# Minibinder design against the antitoxin HicB

The target was the antitoxin HicB from Enterococcus.

Target sequence: MKKSYPVIFSAEENGYSVVFPDFAGATQGDNFEEAMSNAKEFLDGILAYYIDEDISVPSPTDIHQLNNLGNNKIVSLIQSDPSPFIQKKTVRKNVTVPEWLVARGEKDKINFSKVLTDALLKIYE

Starting binder: DLKELRKEFLRLIFKIQMEFEKIYKEIKKTGNEEEAMIFKEEMQEIMHELFKEMRKFMRELEKEEEQ

Co-folded model of the target and the binder:
Amino acid sequence: MKKSYPVIFSAEENGYSVVFPDFAGATQGDNFEEAMSNAKEFLDGILAYYIDEDISVPSPTDIHQLNNLGNNKIVSLIQSDPSPFIQKKTVRKNVTVPEWLVARGEKDKINFSKVLTDALLKIYE
Amino acid sequence: DLKELRKEFLRLIFKIQMEFEKIYKEIKKTGNEEEAMIFKEEMQEIMHELFKEMRKFMRELEKEEEQ
Repeated sequence: MKKSYPVIFSAEENGYSVVFPDFAGATQGDNFEEAMSNAKEFLDGILAYYIDEDISVPSPTDIHQLNNLGNNKIVSLIQSDPSPFIQKKTVRKNVTVPEWLVARGEKDKINFSKVLTDALLKIYE
Repeated sequence: DLKELRKEFLRLIFKIQMEFEKIYKEIKKTGNEEEAMIFKEEMQEIMHELFKEMRKFMRELEKEEEQ
């Protein structure tokens, strides 16, 4: 699931400082391109953290609420995609499977965890 | 090796930011928006200072390696 969040960049002597209206985090960069890259990494990581902890992600601040900024500030929308980070966290679940399927799967050396994961991902596309 | 050290700093910083976010969320649950905003601003300032010190430290190591 992708979401776009506003990000505020403030020009400084030696680069940009970055703050997020919807999060307590911050970052920075030596130039605008680096600051953008670091902002995206932060958003991808923090959204993955929310999802991994089963916490509802905050709704993005409406960009219209971010008017009246100083001349040294820039607001940009950054699209975040936490999907690559979510799939790395796993938990153990006990399941019951018909004996004939287990026997067949073991004989064919099937990775039961992968099959279950793929099936669940397909359900939630 | 400096590249790996930078990565480890960023991982530590990210873990610290996740703890700040958890506390921020807890404060917002109490409905005290002013306290939540103050906490958010203080943590953002701390993170900016931490990034500055990390970059200063990395630049010092780069100078030693070049010499």

Every structure and outcome here comes from computational prediction, with nothing measured in an assay.

## The target's Phe23–Gly25 loop and the adjoining strand

Round 1 made the replacement E21W, which was predicted to impair binding. Glu21, on the binder's first helix, had packed against the target's Phe23, Ile46 and Tyr50 and hydrogen-bonded to Tyr50 and the Ala24 backbone. With tryptophan, the complex could not be modelled reliably. The bulky ring cannot accept hydrogen bonds as a carboxylate does, a likely cause. The starting design remained the current lead.

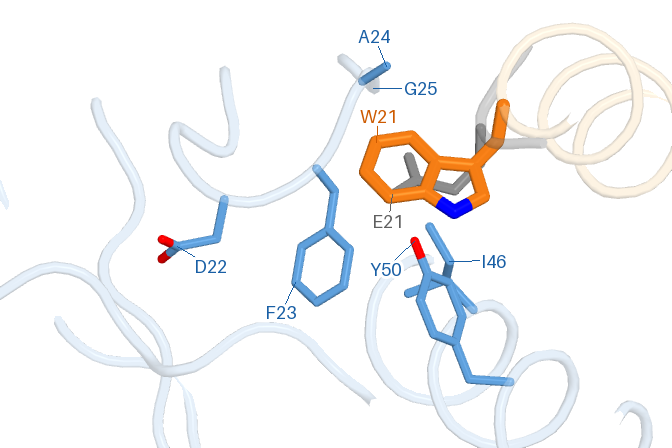
E21W near the target's Phe23, Ala24, Ile46 and Tyr50, with the old side chain gray, the new one orange and target residues blue. Only one of the repeated predictions is pictured each time, with dashes for its possible hydrogen bonds; the text counts only contacts that most of the models share.

In round 2, K40L, F51M and R55N, all on the second helix, left predicted binding about the same and were not kept. Leu40 gave up lysine's hydrogen bonds to the backbone of the target's Phe20 and Pro21. Met51 touched Thr27 and Phe42 instead of Thr27 and Gln28, and Asn55 lost arginine's salt bridge to Asp30. The binder shifted, perhaps compensating through new salt bridges from its Arg6 and Arg11 to the target's Glu41 and Asp52.

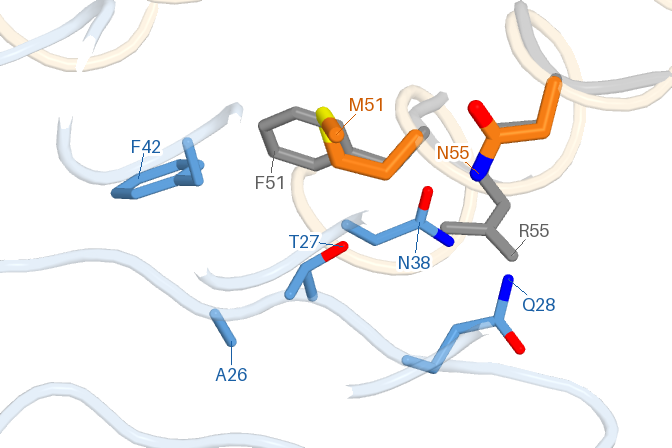
F51M and R55N near the target's Thr27, Gln28, Asn38 and Phe42, with the old binder laid onto the new pose.

Round 3 combined Q17Y, E21L and Y24V on the first helix, and the modelled interaction got weaker. Gln17 had hydrogen-bonded to the target's Ala26 backbone, and Tyr24 had rested on Phe23 and Ala24. No dependable pose emerged. Leucine's inability to make Glu21's hydrogen bonds may have contributed, but the three effects could not be separated.

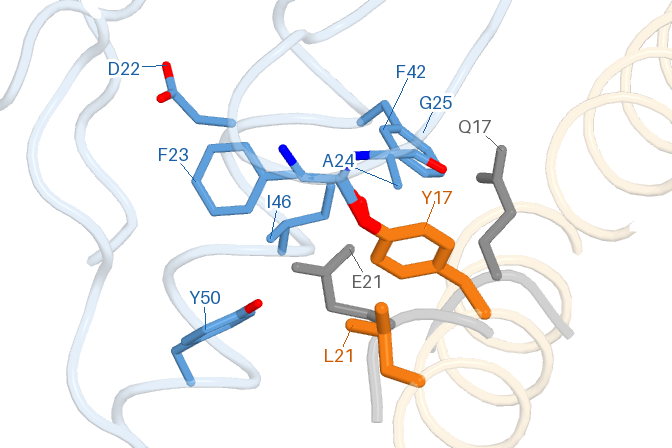
E21L and Q17Y beside the target's Phe23, Ala24, Phe42 and Tyr50.

The pair in round 4, E21D and F51I, scored below the current lead. The binder's placement became uncertain. Aspartate keeps the charge but may be too short to reach both of Glu21's hydrogen-bond partners, while isoleucine removed the ring that had lain on the target's Thr27 and Gln28. Either could have been responsible.

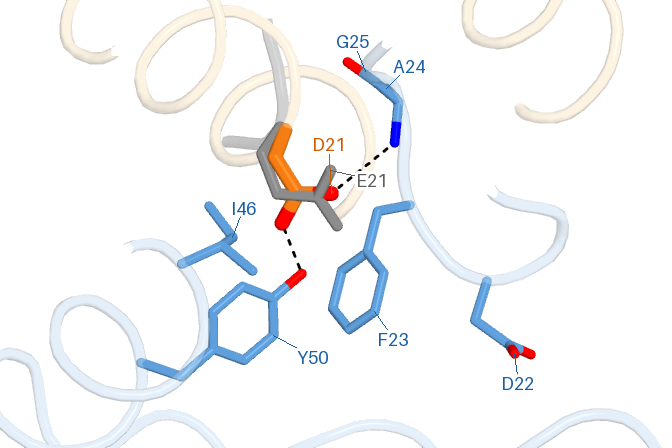
E21D among the target's Phe23, Ala24, Ile46 and Tyr50.

Round 5 tried E21F alone, and predicted binding was weaker. Again there was no trustworthy pose. Although the target's Phe23, Ile46 and Tyr50 offer nonpolar surface, this arrangement seemed to need glutamate's reach and hydrogen bonding more than an extra ring.

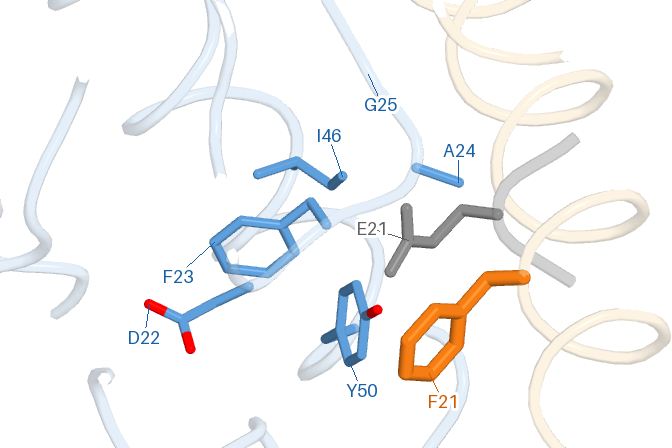
E21F facing the target's Phe23, Ala24, Ile46 and Tyr50.

In round 6, M18I, Q44E and R55L together were inferior by the score. The model could not settle on a complex. The binder's Met18 had packed on the target's Ile46 and Tyr49, Gln44 had hydrogen-bonded to the Phe23 and Gly25 backbone, and Arg55 had paired with Asp30. Glutamate lacks glutamine's hydrogen-bond donor and leucine cannot form a salt bridge, so several causes were plausible.

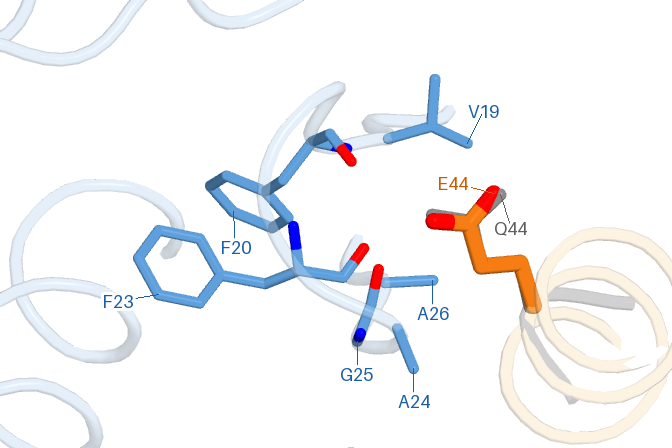
Q44E by the target's Phe23, Ala24 and Gly25, with the variant laid onto the earlier design's pose.

Round 7 isolated F51M, which made little difference to predicted binding. Where phenylalanine had packed on the target's Thr27 and Gln28, methionine only grazed Ala26 and Thr27. The binder moved, losing Gln17's hydrogen bond but bringing Leu10 against the target's Glu41 and Arg11 to Asp52. The trade appeared even, and Phe51 stayed.

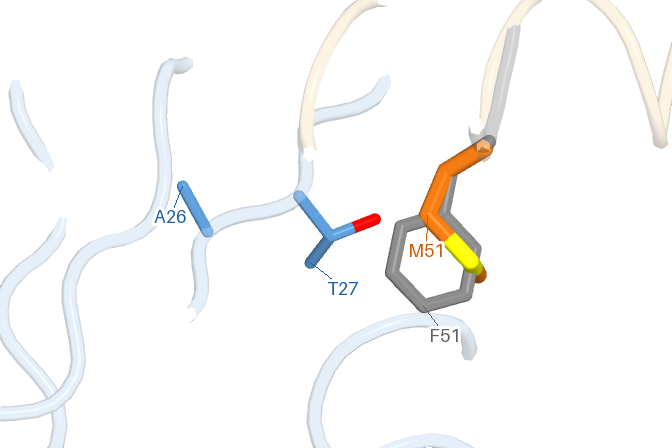
F51M near the target's Ala26 and Thr27, with the old binder laid onto the new pose.

F20V, the replacement in round 8, was predicted to improve binding and became the current lead. At this first-helix position, both phenylalanine and the smaller valine only brushed the target's Ala24, so the contacts did not explain the gain.

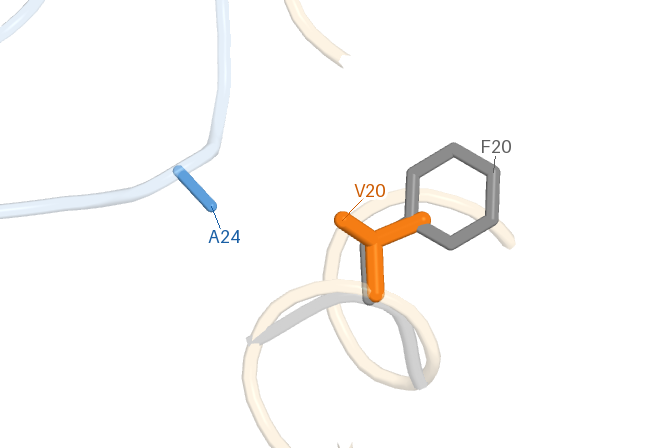
F20V next to the target's Ala24.

Round 9 added L12E and H48G, and the modelled interaction got stronger. Both were carried forward. Position 12, on the first helix, had no lasting target contact before or after. On the second, glycine gave up His48's packing on the target's Ser17 and Ala26 and its hydrogen bond to the Val18 backbone. Meanwhile, the binder's Phe51 reached Ala26, and Arg55 formed a salt bridge with the target's Glu12. Removing histidine may have let the helix sit better against the strand, though neither replacement was tested alone.

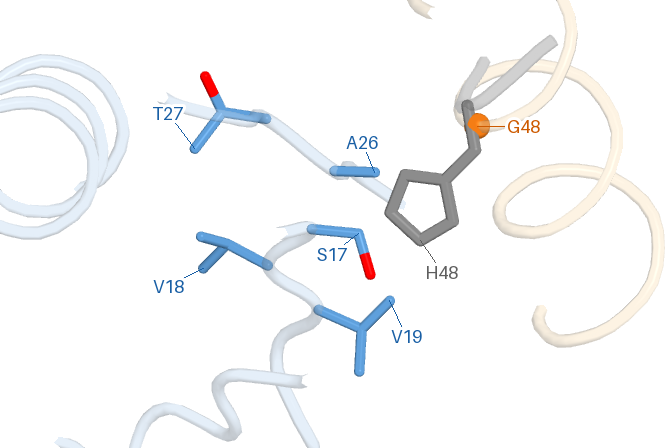
H48G opposite the target's Ser17, Val18, Ala26 and Thr27.

## The target's acidic residues and helical face

With R6E, K52H and R55S in round 10, predicted binding was much weaker. The binder's Arg6 had paired with the target's Asp30, Arg55 had bound Glu12 and Gln28, and Lys52 had lain just within reach of Glu12. No credible pose remained. Removing three positive charges and adding a negative one probably suited this acidic surface poorly.

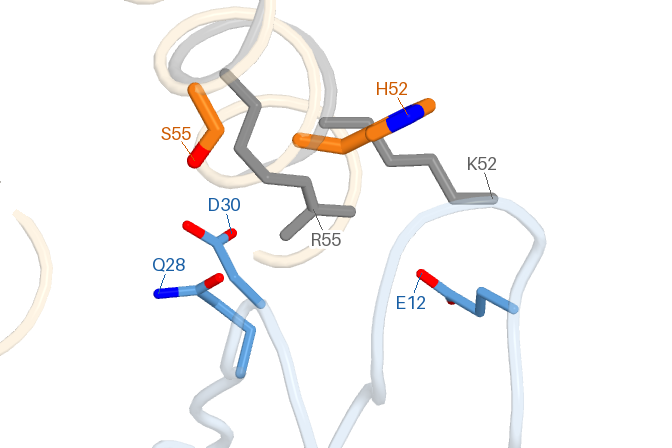
R55S and K52H near the target's Glu12, Gln28 and Asp30, with the variant laid onto the earlier design's pose.

Round 11, M18V, scored below the current lead. Methionine had packed on Tyr49 in the target's helix, and valine reached Tyr50 and Ile55 as well. However, the binder shifted, losing Arg6's salt bridge to Asp30 and Gln17's contacts with Ala26 and Phe42, while Arg6 turned to Glu41. The short, branched side chain may have gained its packing at the expense of the overall fit.

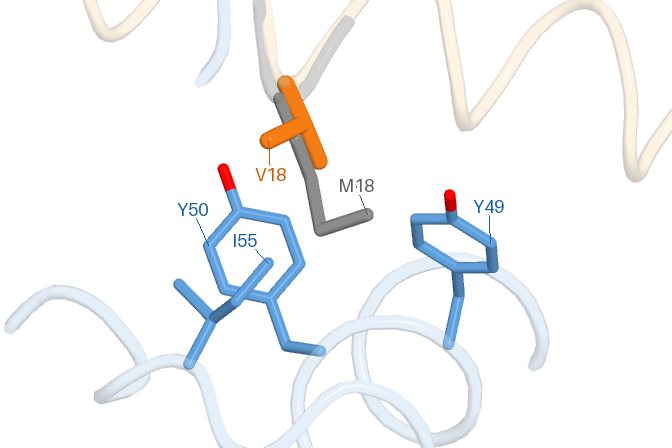
M18V against the target's Tyr49, Tyr50 and Ile55, with the old binder laid onto the new pose.

Round 12 paired E21H with K40L and was far inferior by the score. The binder found no reliable placement. Glu21 had been hydrogen-bonded to the target's Ala24 and Tyr50, and Lys40 to the Pro21 backbone, so both helices' holds on the loop were altered at once. Earlier rounds cast more suspicion on position 21, since K40L had been tolerated in another combination.

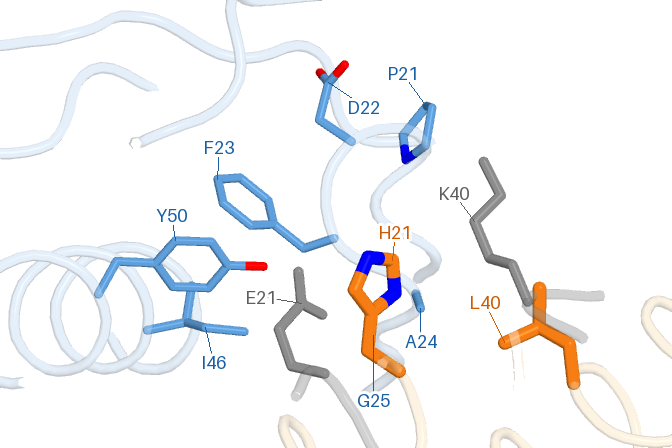
E21H and K40L around the target's Pro21, Phe23, Ala24 and Tyr50.

In round 13, Q17A, M47V and K52R were predicted to improve binding greatly, and this design became the current lead. Ala17 packed on the target's Ala24, replacing glutamine's contacts with Ala26 and Phe42. On the second helix, Val47 settled on Gly25, whereas methionine had only skimmed Ala26. Arg52 turned lysine's marginal contact with the target's Glu12 into a salt bridge and packed on Gln28.

The pose changed too. The binder's Arg6 left Asp30 for Asn38 and Glu41, and Glu21 let go of Ile46 and Tyr50. Smaller side chains facing the loop and a stronger charge pairing plausibly allowed a better fit, but no single replacement could be credited.

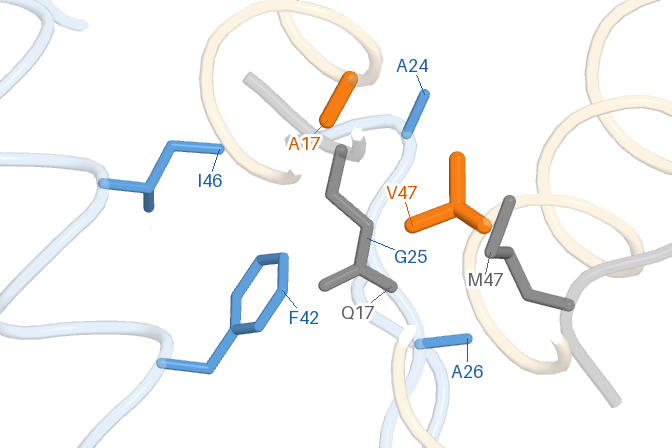
Q17A and M47V by the target's Ala24, Gly25, Ala26 and Phe42.

## The binder's second helix

Round 14 introduced E64I, and the modelled interaction was essentially unchanged. Near the binder's C-terminus, neither residue made sustained contact with the target. Glu64 was retained.

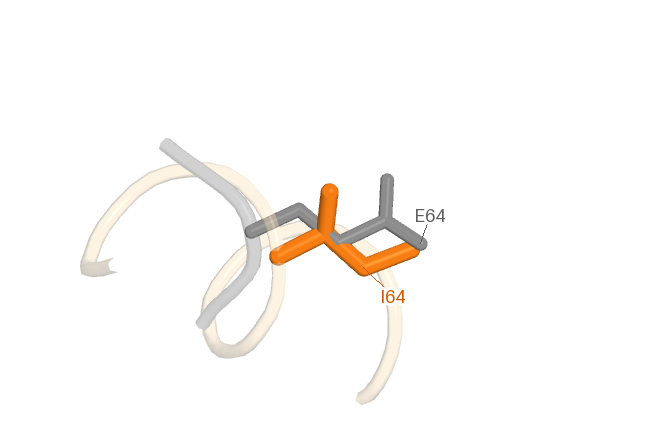
E64I, with no target residue close enough to be drawn.

E33L and R55H, in round 15, scored far below the current lead. Position 33 stayed clear of the target. Arg55 had formed salt bridges with the target's Asp30 and Glu34, hydrogen-bonded to Gln28 and packed on Gly29. Histidine instead hydrogen-bonded to Asn38 and Glu41, and the salt bridge between the binder's Arg52 and the target's Glu12 also disappeared. The lost charge pairs probably outweighed the new bonds.

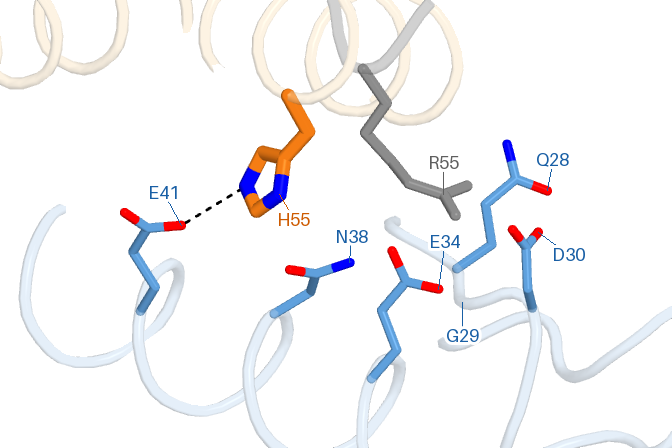
R55H among the target's Gln28, Asp30, Glu34, Asn38 and Glu41.

Round 16 tested R55H alone, and predicted binding was much weaker, so E33L was not needed for such a loss. Histidine made only glancing contact with the target's Asn38 and Glu41, and the binder's Gly48 lost its backbone hydrogen bond to Gln28. Shorter and mostly uncharged, histidine apparently could not span Asp30 and Glu34. Arg55 seemed more important in this pose than in round 2, when a variant carrying asparagine had held level.

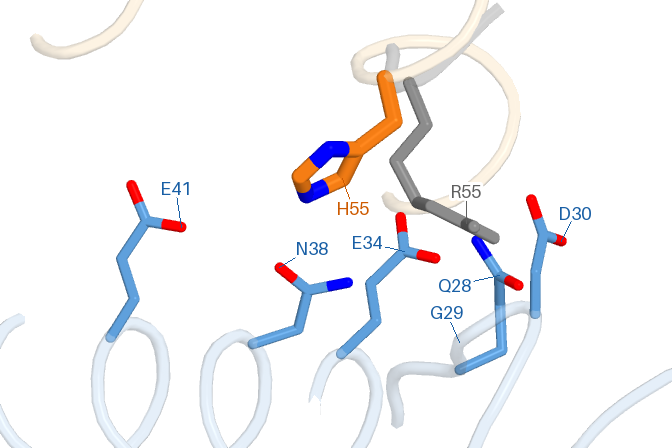
R55H near the target's Gln28, Gly29, Asp30, Glu34, Asn38 and Glu41.

## What the target wants from a binder

The best design came from round 13 and carried L12E, Q17A, F20V, M47V, H48G and K52R. It scored far above the starting binder, with a confidently predicted interface.

Final binder: DLKELRKEFLREIFKIAMEVEKIYKEIKKTGNEEEAMIFKEEMQEIVGELFREMRKFMRELEKEEEQ

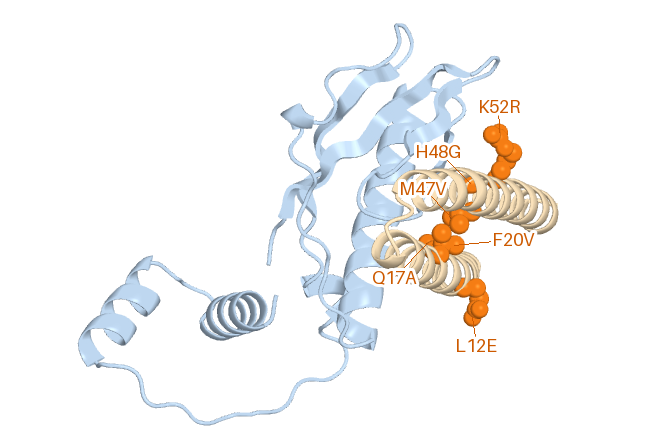
The whole final complex, with the target pale blue, the binder pale orange and side chains that differ from the start as orange spheres.

The predictions favor long, positively charged side chains facing the target's acidic residues. The binder's Arg55 and Arg59 paired with Asp30 and Glu34, Arg52 with Glu12, and Arg6 with Glu41. Arg55 had the clearest individual support.

On the target's helical face, they favor sizeable nonpolar residues. The binder's Phe14 covered Phe42, Gly45, Ile46 and Tyr49, Met18 reached Tyr49, Tyr50 and Ile55, and Phe51 lay on Thr27, Asn38 and Phe42. Phe14 was never varied.

Along the target's Ala24–Gln28 stretch, they favor small residues at binder positions 17, 20, 47 and 48, although only F20V was tested alone. Hydrogen-bond donors suited the exposed loop backbone, which the binder's Gln44 and Lys40 engaged.

The predictions argue against histidine at binder position 55, valine at 18 and stripping positive charge from the interface. Glu21 is also best kept: every variant that replaced it scored lower, though all preceded the shift in round 13, which loosened its contacts.